The target is poly(3-hydroxyalkanoate) depolymerase from Chitinophaga, possibly one domain of it: MIRELPVIKCLVFMTTTEIFRLLVINLSEIIPYAGDKEIDRSDMLSPLGADSIGRAILIEKTLEDLHLNVPRPEFHSATNLGELADLFYERYTATHTITVT

The starting binder is an antibody Fv, heavy chain (HC) and light chain (LC), each numbered sequentially from its first residue: VH: EVQLVESGGGVVQPGRSLRLSCAASEFTFSSYLMHWVRQAPGKGLEWVALIFASGAFQYYADSVKGRFTISRDNSKNTLYLQMNSLRAEDTAVYYCARDEEIEGSYRWTMDVWGQGTTVTVSS VL: EIVMTQSPAFMSATPGDKVNISCKASQDIGIALNWYQQKPGEAAIFIIQEATNRLPGISPRFSGSGYGTDFTLTINNIESEDAAYYFCLQNILLPLTFGGGTKVEIK

Every structure and every outcome below is a computed prediction, and none has been tested in the lab.

## HC D99W

After D99W in the third heavy-chain CDR loop, how well does this binder bind? Probably much less well than before, so the starting design remains the current lead. D99 forms a salt bridge with the target's R21. W99 still packs against R21, and the binder's F52 picks up a contact with the target's L22, but the ion pair is gone. The likely reason is that loss of charge: tryptophan is large and aromatic, but it cannot neutralize an arginine.

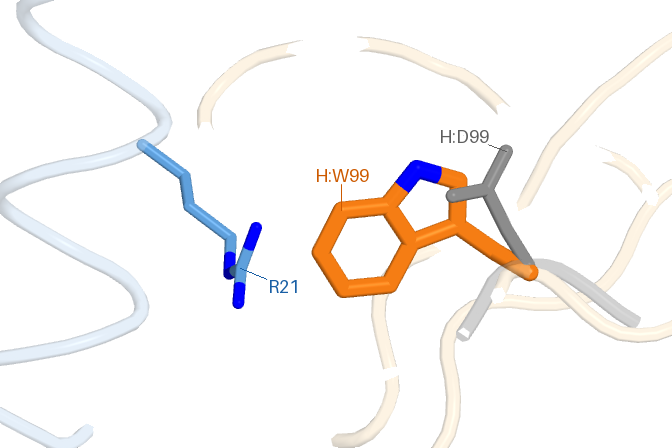
HC D99W beside the target's R21, with the old side chain in gray, the new one in orange, target residues in blue, and the old binder laid onto the new pose. Each close-up shows one of several predicted models, with close polar atoms joined by dashes; the discussion ignores those that don't recur across predictions.

## HC F52L with LC D28L and L93E

Is the triple variant HC F52L, LC D28L/L93E expected to be affinity-enhancing or affinity-reducing? Expected to be strongly reducing, and none of the three substitutions is kept. In the lead, HC F52 packs on the target's M14, E18 and I25, LC D28 packs on D36, and LC L93 only grazes S28. The variant has no trustworthy predicted binding arrangement, so there are no new contacts to compare. Leucine is greasy but lacks phenylalanine's flat aromatic ring, which may matter at position 52. The three changes came together, though, so the blame can't be assigned.

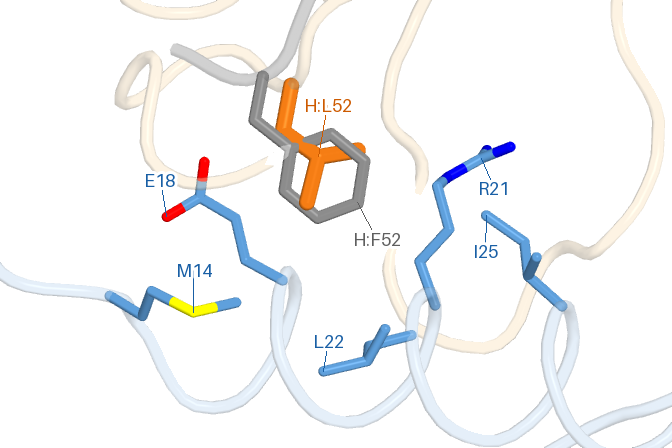
HC F52L, with the target's M14, E18, R21, L22 and I25.

## HC E101R with LC L94Y

Will the target be bound less tightly after HC E101R and LC L94Y? Yes, the prediction is for much weaker binding, and the lead stays unchanged. Before the change, HC E101 packs on the target's T17, and LC L94 packs on I25. Afterward, the modelled complex is too uncertain to say where R101 or Y94 would sit. One substitution reverses a charge and the other puts a polar hydroxyl on a greasy side chain, but the contacts don't show which matters more.

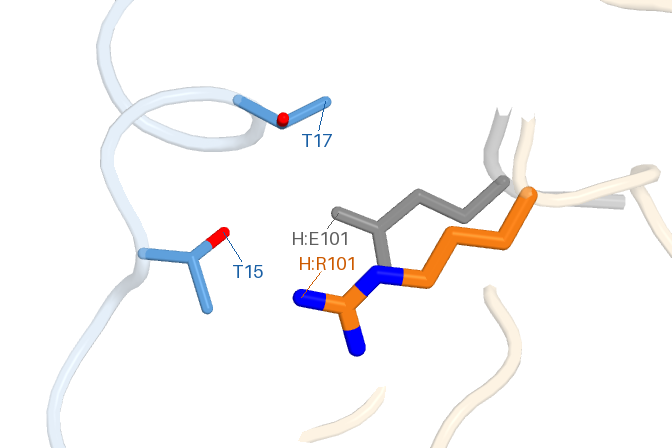
HC E101R near the target's T15 and T17, with the variant laid onto the earlier design's pose.

## HC F57Y/Y106D

Tell me whether F57Y/Y106D, both in the heavy chain, leaves the binder binding the target better or worse than the current lead. Much worse, according to the prediction, so neither substitution is carried forward. F57 packs on the target's M14, L22 and D65. Y106 packs on E38 and I39, and its side chain also hydrogen-bonds to the backbone of I39. The variant gives no dependable picture of what replaces these contacts. Y106D swaps a broad aromatic side chain for a small acid close to the acidic E38, a plausible source of trouble, but F57Y changed at the same time and can't be cleared.

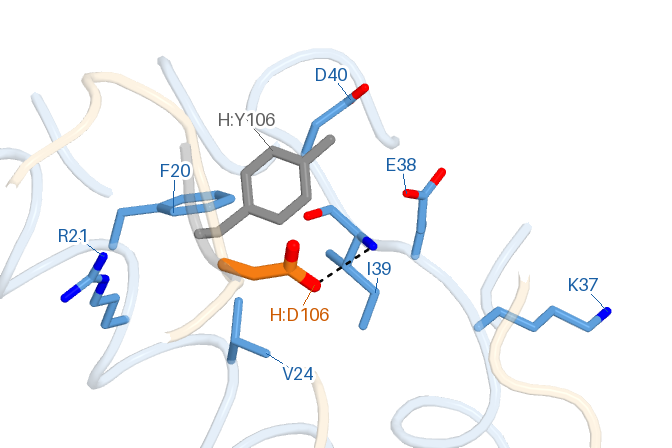
HC Y106D, with the target's F20, R21, V24, K37, E38, I39 and D40.

## HC D99E

Does the binder bind the target better with D99E in the heavy chain? No, about the same is predicted, and the lead keeps its aspartate. E99 maintains the salt bridge to the target's R21 and packs on it as well. Around it, F52 gains contact with L22, Y106 gains contact with I25, and G104 forms a backbone-to-backbone hydrogen bond with R41. Aspartate and glutamate carry the same negative charge, which probably explains why the swap is tolerated. The extra contacts bring no predicted gain.

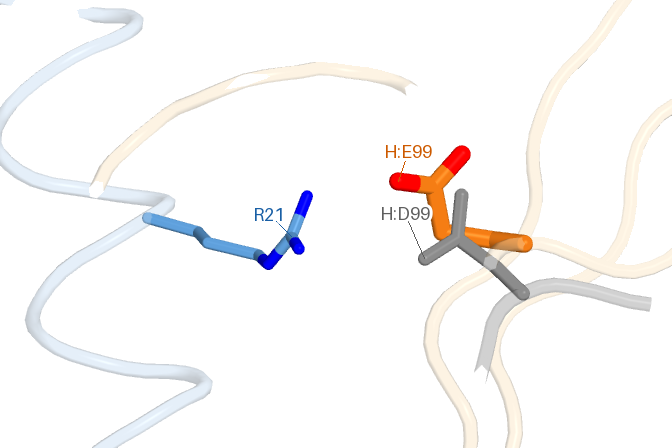
HC D99E beside the target's R21.

## HC F52L/S54T with LC G30N

Does the combination of HC F52L/S54T and LC G30N leave the binding affinity of the binder intact? No, affinity is predicted to drop sharply, and the lead stands. HC F52 contributes its packing on the target's M14, E18 and I25. HC S54 hydrogen-bonds to E18 through both its backbone and its side chain, while LC G30 comes only marginally near D36. None of these contacts can be traced in the variant, because its predicted placement is unreliable. Threonine keeps serine's hydroxyl but adds bulk, and F52L trims an aromatic contact. Either could hurt, and the result doesn't separate them.

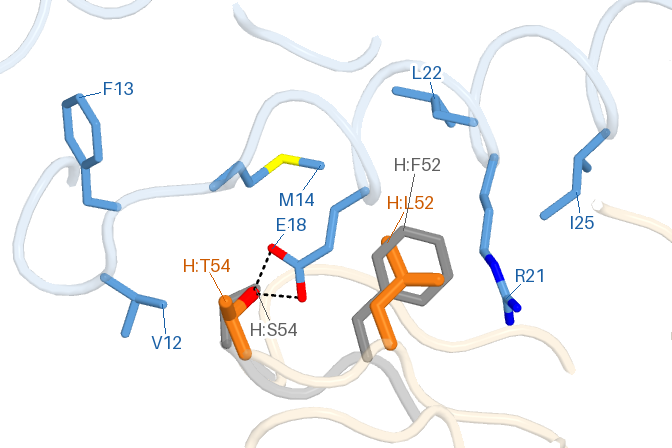
HC F52L and S54T, with the target's V12, F13, M14, E18, R21, L22 and I25.

## HC F57N/R107K

After F57N/R107K in the heavy chain, how well does this binder bind? Probably about as well as before, so the lead does not change. N57 merely brushes the target's M14, L22 and D65, where F57 packed firmly. R107 had little contact with R21 or E38, whereas K107 packs on E38, forms a salt bridge with it, and makes a backbone hydrogen bond to R21. One reading is that a new charge pair offsets lost greasy contact, but the pair of substitutions can't prove that.

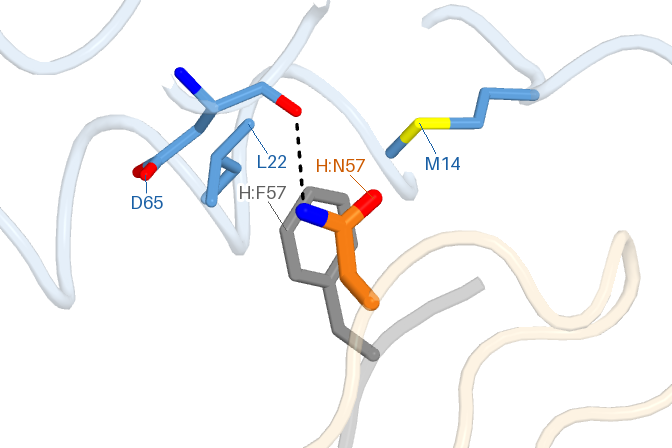
HC F57N, with the target's M14, L22 and D65.

## HC A53R with LC D28G

Is the variant with HC A53R and LC D28G expected to be affinity-enhancing or affinity-reducing? Expected to be enhancing, and it becomes the current lead. A53 had only a backbone hydrogen bond to the target's E18. R53 keeps that, adds a salt bridge to E18, packs on V12 and E18, and hydrogen-bonds through its side chain to the backbone of F13. LC G28 has only light contact where D28 packed on D36. The whole pose shifts: HC E101 reaches T15 and L33 packs on E18, while S54 loses its hydrogen bonds to E18 and A56 its contact with M14. Placing a positive charge against E18 probably helps, though removing an acid near D36 could too.

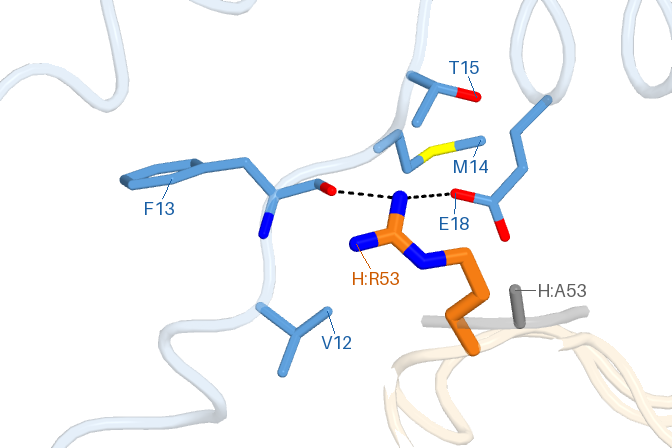
HC A53R, with the target's V12, F13, M14, T15 and E18.

## HC L33K with LC L93Q

Will the target be bound less tightly after HC L33K and LC L93Q? Yes, much less tightly by this prediction, and the lead holds. In the lead, HC L33 packs on the target's E18 and LC L93 packs on Y33. K33 instead packs on R21, and Q93 has no lasting contact with the target. HC F52 also loses I25, E101 loses its packing on T15, and Y106 loses E38. Lysine and arginine are both positive, so K33 probably meets repulsion at R21, though L93Q may contribute.

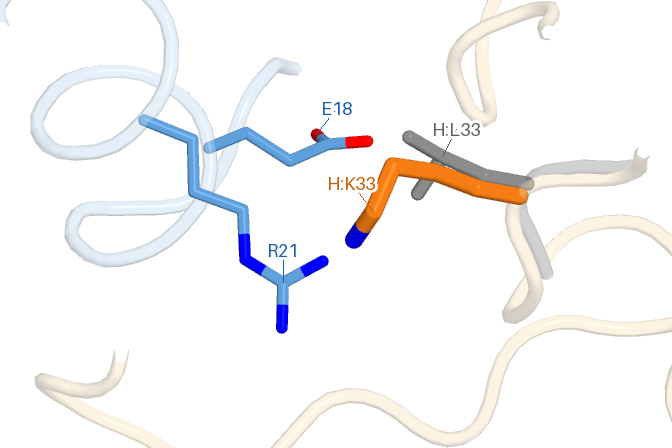
HC L33K between the target's E18 and R21.

## HC F52H/E101L/E103N

Tell me whether F52H/E101L/E103N, all in the heavy chain, leaves the binder binding the target better or worse than the current lead. Far worse, as modelled, and all three are dropped. F52 packs on the target's M14, E18 and I25. E101 packs on and hydrogen-bonds to both T15 and T17, and E103 is only loosely near T17. The prediction no longer settles on a believable complex. Histidine is more polar than phenylalanine, and leucine can't replace glutamate's hydrogen bonds, so two sets of contacts are at risk with no way to rank them.

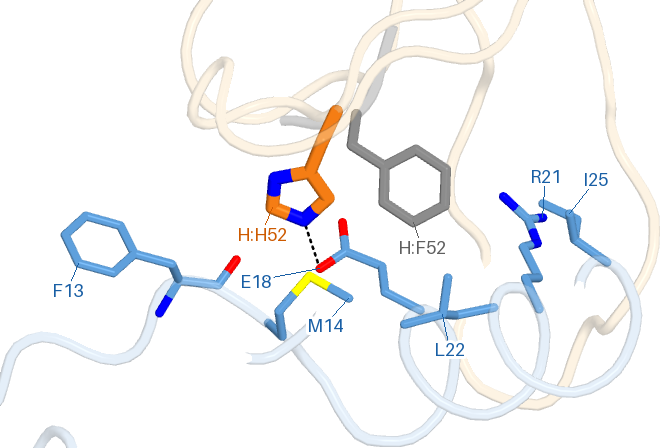
HC F52H, with the target's F13, M14, E18, R21, L22 and I25.

## HC L33Q

Does the binder bind the target better with L33Q in the heavy chain? No, the prediction is about the same, and L33 stays in the lead. Q33 packs on and hydrogen-bonds to both E18 and R21 of the target, where L33 only packed on E18. R53 gains T15 but gives up its salt bridge with E18, and Y106 gains a backbone hydrogen bond to R21. Glutamine is polar but uncharged, so it can sit beside both charged residues. The lost salt bridge may cancel what it adds.

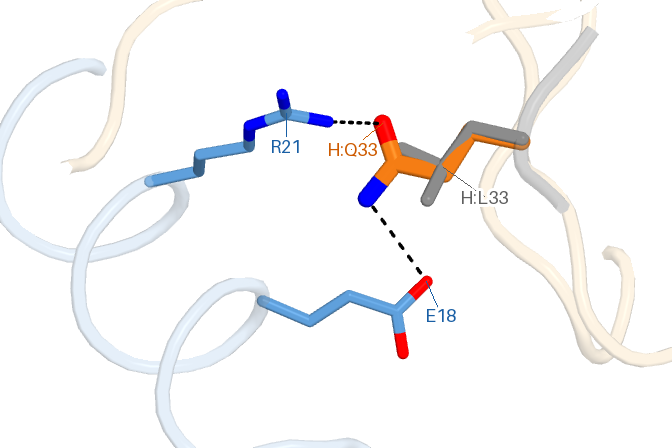
HC L33Q, with the target's E18 and R21.

## HC S54D/R107K

Does S54D/R107K in the heavy chain leave the binding affinity of the binder intact? Yes, affinity is predicted to be about the same, and the lead is not replaced. S54 packs on the target's V12, while D54 has only glancing contact with M14 and Y92. In this pose R107 already packs on E38, forms a salt bridge with it, and makes a backbone hydrogen bond to R21. K107 does all the same things. That overlap is probably because both side chains are positive. Elsewhere, LC I31 gains a backbone hydrogen bond to E38 and HC Y106 loses its packing there.

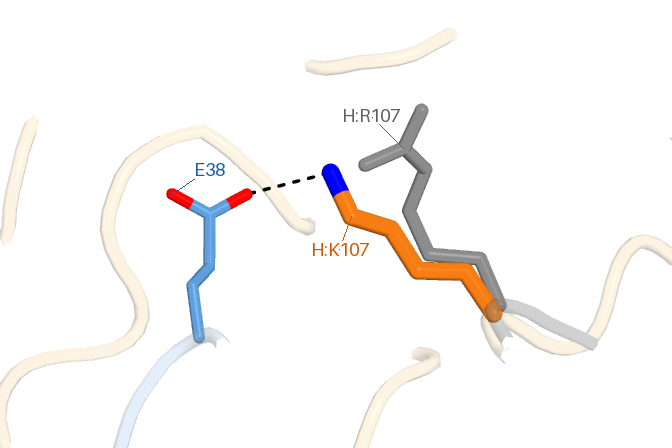
HC R107K beside the target's E38.

## HC S31D/L33Q/E101P

After S31D/L33Q/E101P in the heavy chain, how well does this binder bind? Probably better than before, and the triple variant becomes the current lead. Residue 31 has no steady contact with the target before or after. Q33 packs on E18, as L33 did. P101 packs on T17 but gives up E101's contacts with T15 and its hydrogen bond to T17. R53 gains T15, Y106 gains a backbone hydrogen bond to R21, and LC Q27 now packs on D36. L33Q alone was predicted to be neutral, so the gain may come from S31D, E101P or the combination. The contacts don't settle which.

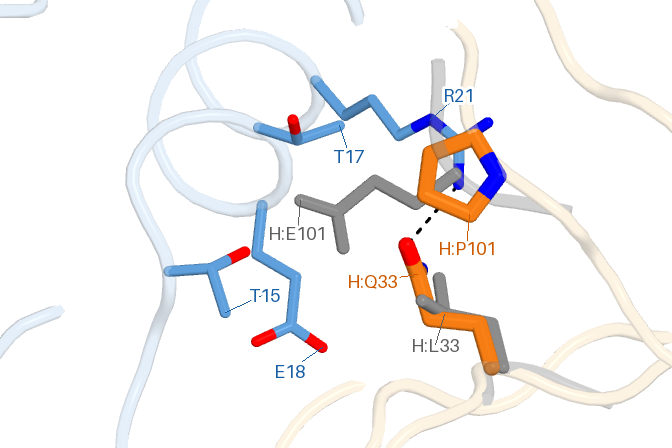
HC L33Q and E101P, with the target's T15, T17, E18 and R21.

## HC Q33K/F57N with LC G28A

Is the variant with HC Q33K/F57N and LC G28A expected to be affinity-enhancing or affinity-reducing? Expected to be strongly reducing, leaving the lead as it was. HC Q33 packs on the target's E18, F57 packs on M14, L22 and D65, and LC G28 lies at the edge of D36 and K37. With the variant's pose unresolved, the fate of each contact is unknown. Q33K brings a positive charge to the neighborhood of R21, and F57N removes a greasy aromatic. Both are reasonable suspects, but neither is tested alone here.

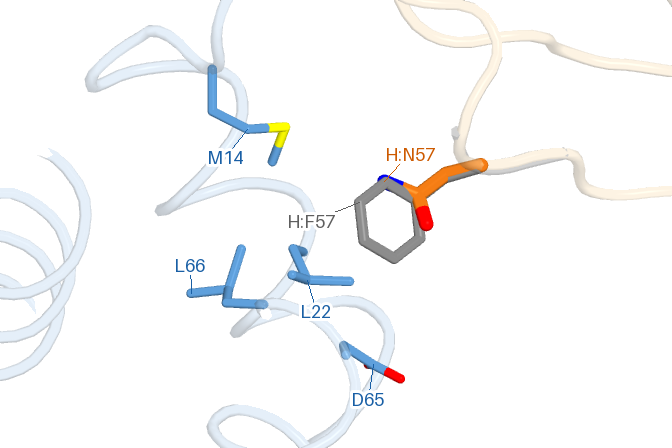
HC F57N, with the target's M14, L22, D65 and L66, and the variant laid onto the earlier design's pose.

## HC R107K

Will the target be bound less tightly after R107K in the heavy chain? No, more tightly, according to the prediction, and K107 enters the lead. Like R107, it forms a salt bridge with the target's E38 and a backbone hydrogen bond to R21, and it also packs on E38. LC I2 and L93 now pack on D36, while LC E50 comes near E38, a pairing of like charges. A positive side chain clearly suits E38, but the contacts don't fully explain why lysine is favored over arginine.

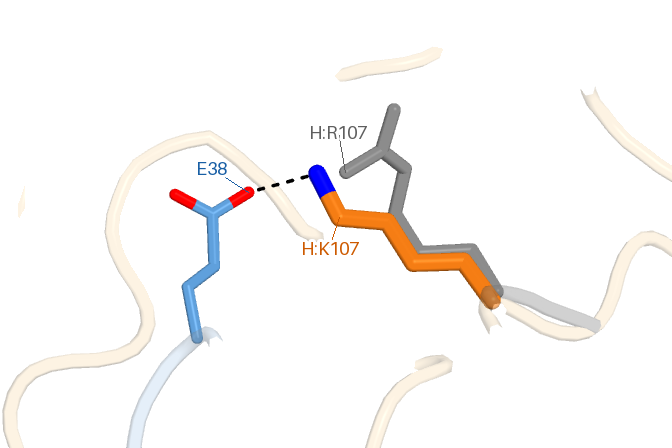
HC R107K, with the target's E38.

## HC S105A with LC I29V and L94Q

Tell me whether HC S105A with LC I29V/L94Q leaves the binder binding the target better or worse than the current lead. Much worse is the prediction, so the lead carries on without them. The edited residues themselves show little reason why. HC A105 gains a backbone hydrogen bond to the target's R21, LC V29 stays on the fringe near E38, and LC Q94 still packs on I25, as L94 did. The visible losses are elsewhere: HC Y106 no longer packs on R21 or V24, and R53 leaves T15. Those may matter, but a decline this large isn't fully explained.

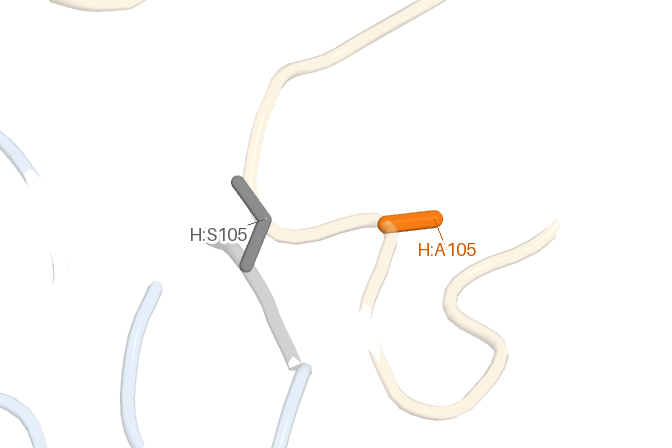
HC S105A, with the old binder laid onto the new pose and no target residue close enough to be drawn.

## HC W108I with LC I31S

Does the binder bind the target better with HC W108I and LC I31S? No, it is predicted to bind worse, and the lead is kept. HC W108 packs on the target's R21 and I25, while I108 barely reaches R21. LC S31 gains hydrogen bonds to E38 through its backbone and side chain, and HC Q33 and F52 gain contact with R21. Meanwhile R53 loses T15, and LC I2 and L93 lose D36. Isoleucine is smaller and not aromatic, so lost packing at position 108 is a likely cause, with I31S as a possible contributor.

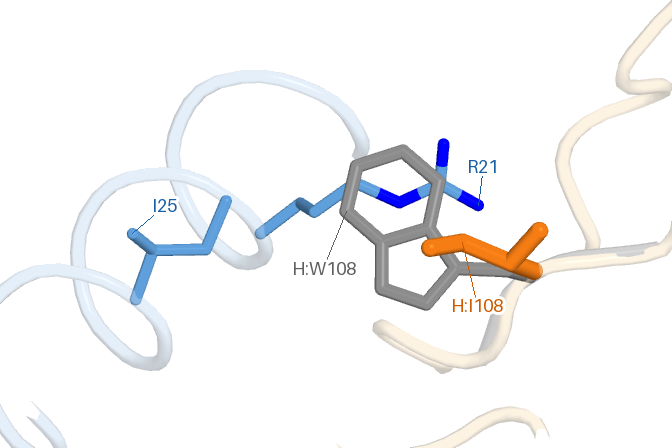
HC W108I, with the target's R21 and I25.

## HC W108F

Does W108F in the heavy chain leave the binding affinity of the binder intact? Yes, affinity is predicted to be about the same, and the lead retains W108. F108 packs on the target's R21 and I25, just as W108 does. Q33 gains a hydrogen bond to E18 and packing on R21, and Y106 gains E38, while LC I2 and Q27 lose their contacts with D36. The shared aromatic character probably explains why phenylalanine can stand in here.

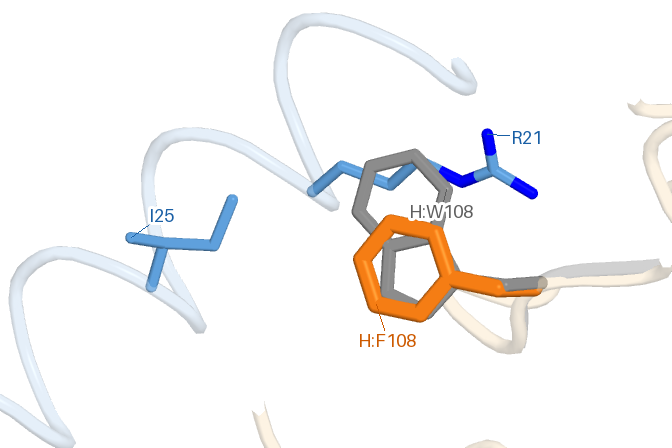
HC W108F, with the target's R21 and I25.

## The final design

The best design overall is the lead that took in R107K. It differs from the start by HC S31D, L33Q, A53R, E101P and R107K, plus LC D28G, and it is predicted to bind far better than the starting binder: VH: EVQLVESGGGVVQPGRSLRLSCAASEFTFSDYQMHWVRQAPGKGLEWVALIFRSGAFQYYADSVKGRFTISRDNSKNTLYLQMNSLRAEDTAVYYCARDEPIEGSYKWTMDVWGQGTTVTVSS VL: EIVMTQSPAFMSATPGDKVNISCKASQGIGIALNWYQQKPGEAAIFIIQEATNRLPGISPRFSGSGYGTDFTLTINNIESEDAAYYFCLQNILLPLTFGGGTKVEIK

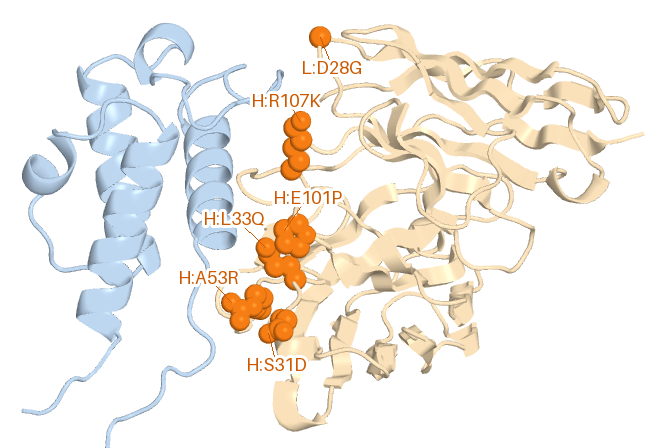
The whole final complex, with the target in pale blue, the binder in pale orange, and the side chains that differ from the start as orange spheres.

## What this target wants from a binder

The predictions favor a heavy-chain-led interface that matches charge with charge and fills the greasy patches between. An acid at HC 99 suits the target's R21: aspartate and glutamate both work, while tryptophan alone costs a great deal. A positive side chain at HC 107 suits E38, with lysine preferred in the final background. Arginine at HC 53 looks well placed against E18, although it arrived alongside LC D28G.

At HC 33, leucine and glutamine are about equal. Lysine is best avoided so close to R21, though it was only tried in combinations.

Aromatic side chains suit the greasy contacts. At HC 108, tryptophan and phenylalanine are interchangeable, and isoleucine looks poorer. Phenylalanine at HC 52, over M14 and I25, is worth keeping, since every variant that replaced it did badly, always with other changes present. Tyrosine at HC 106 makes many contacts and is a risky place for an acid. HC 57 is less clear: asparagine was tolerated in one combination and not in another.

Proline at HC 101 belongs to a favorable combination, but its own share is unknown. On the light chain, contacts with D36 and E38 are mostly supporting ones. Polar replacements at LC 93 and 94 appear only in losing combinations, so leaving those leucines alone is the cautious choice.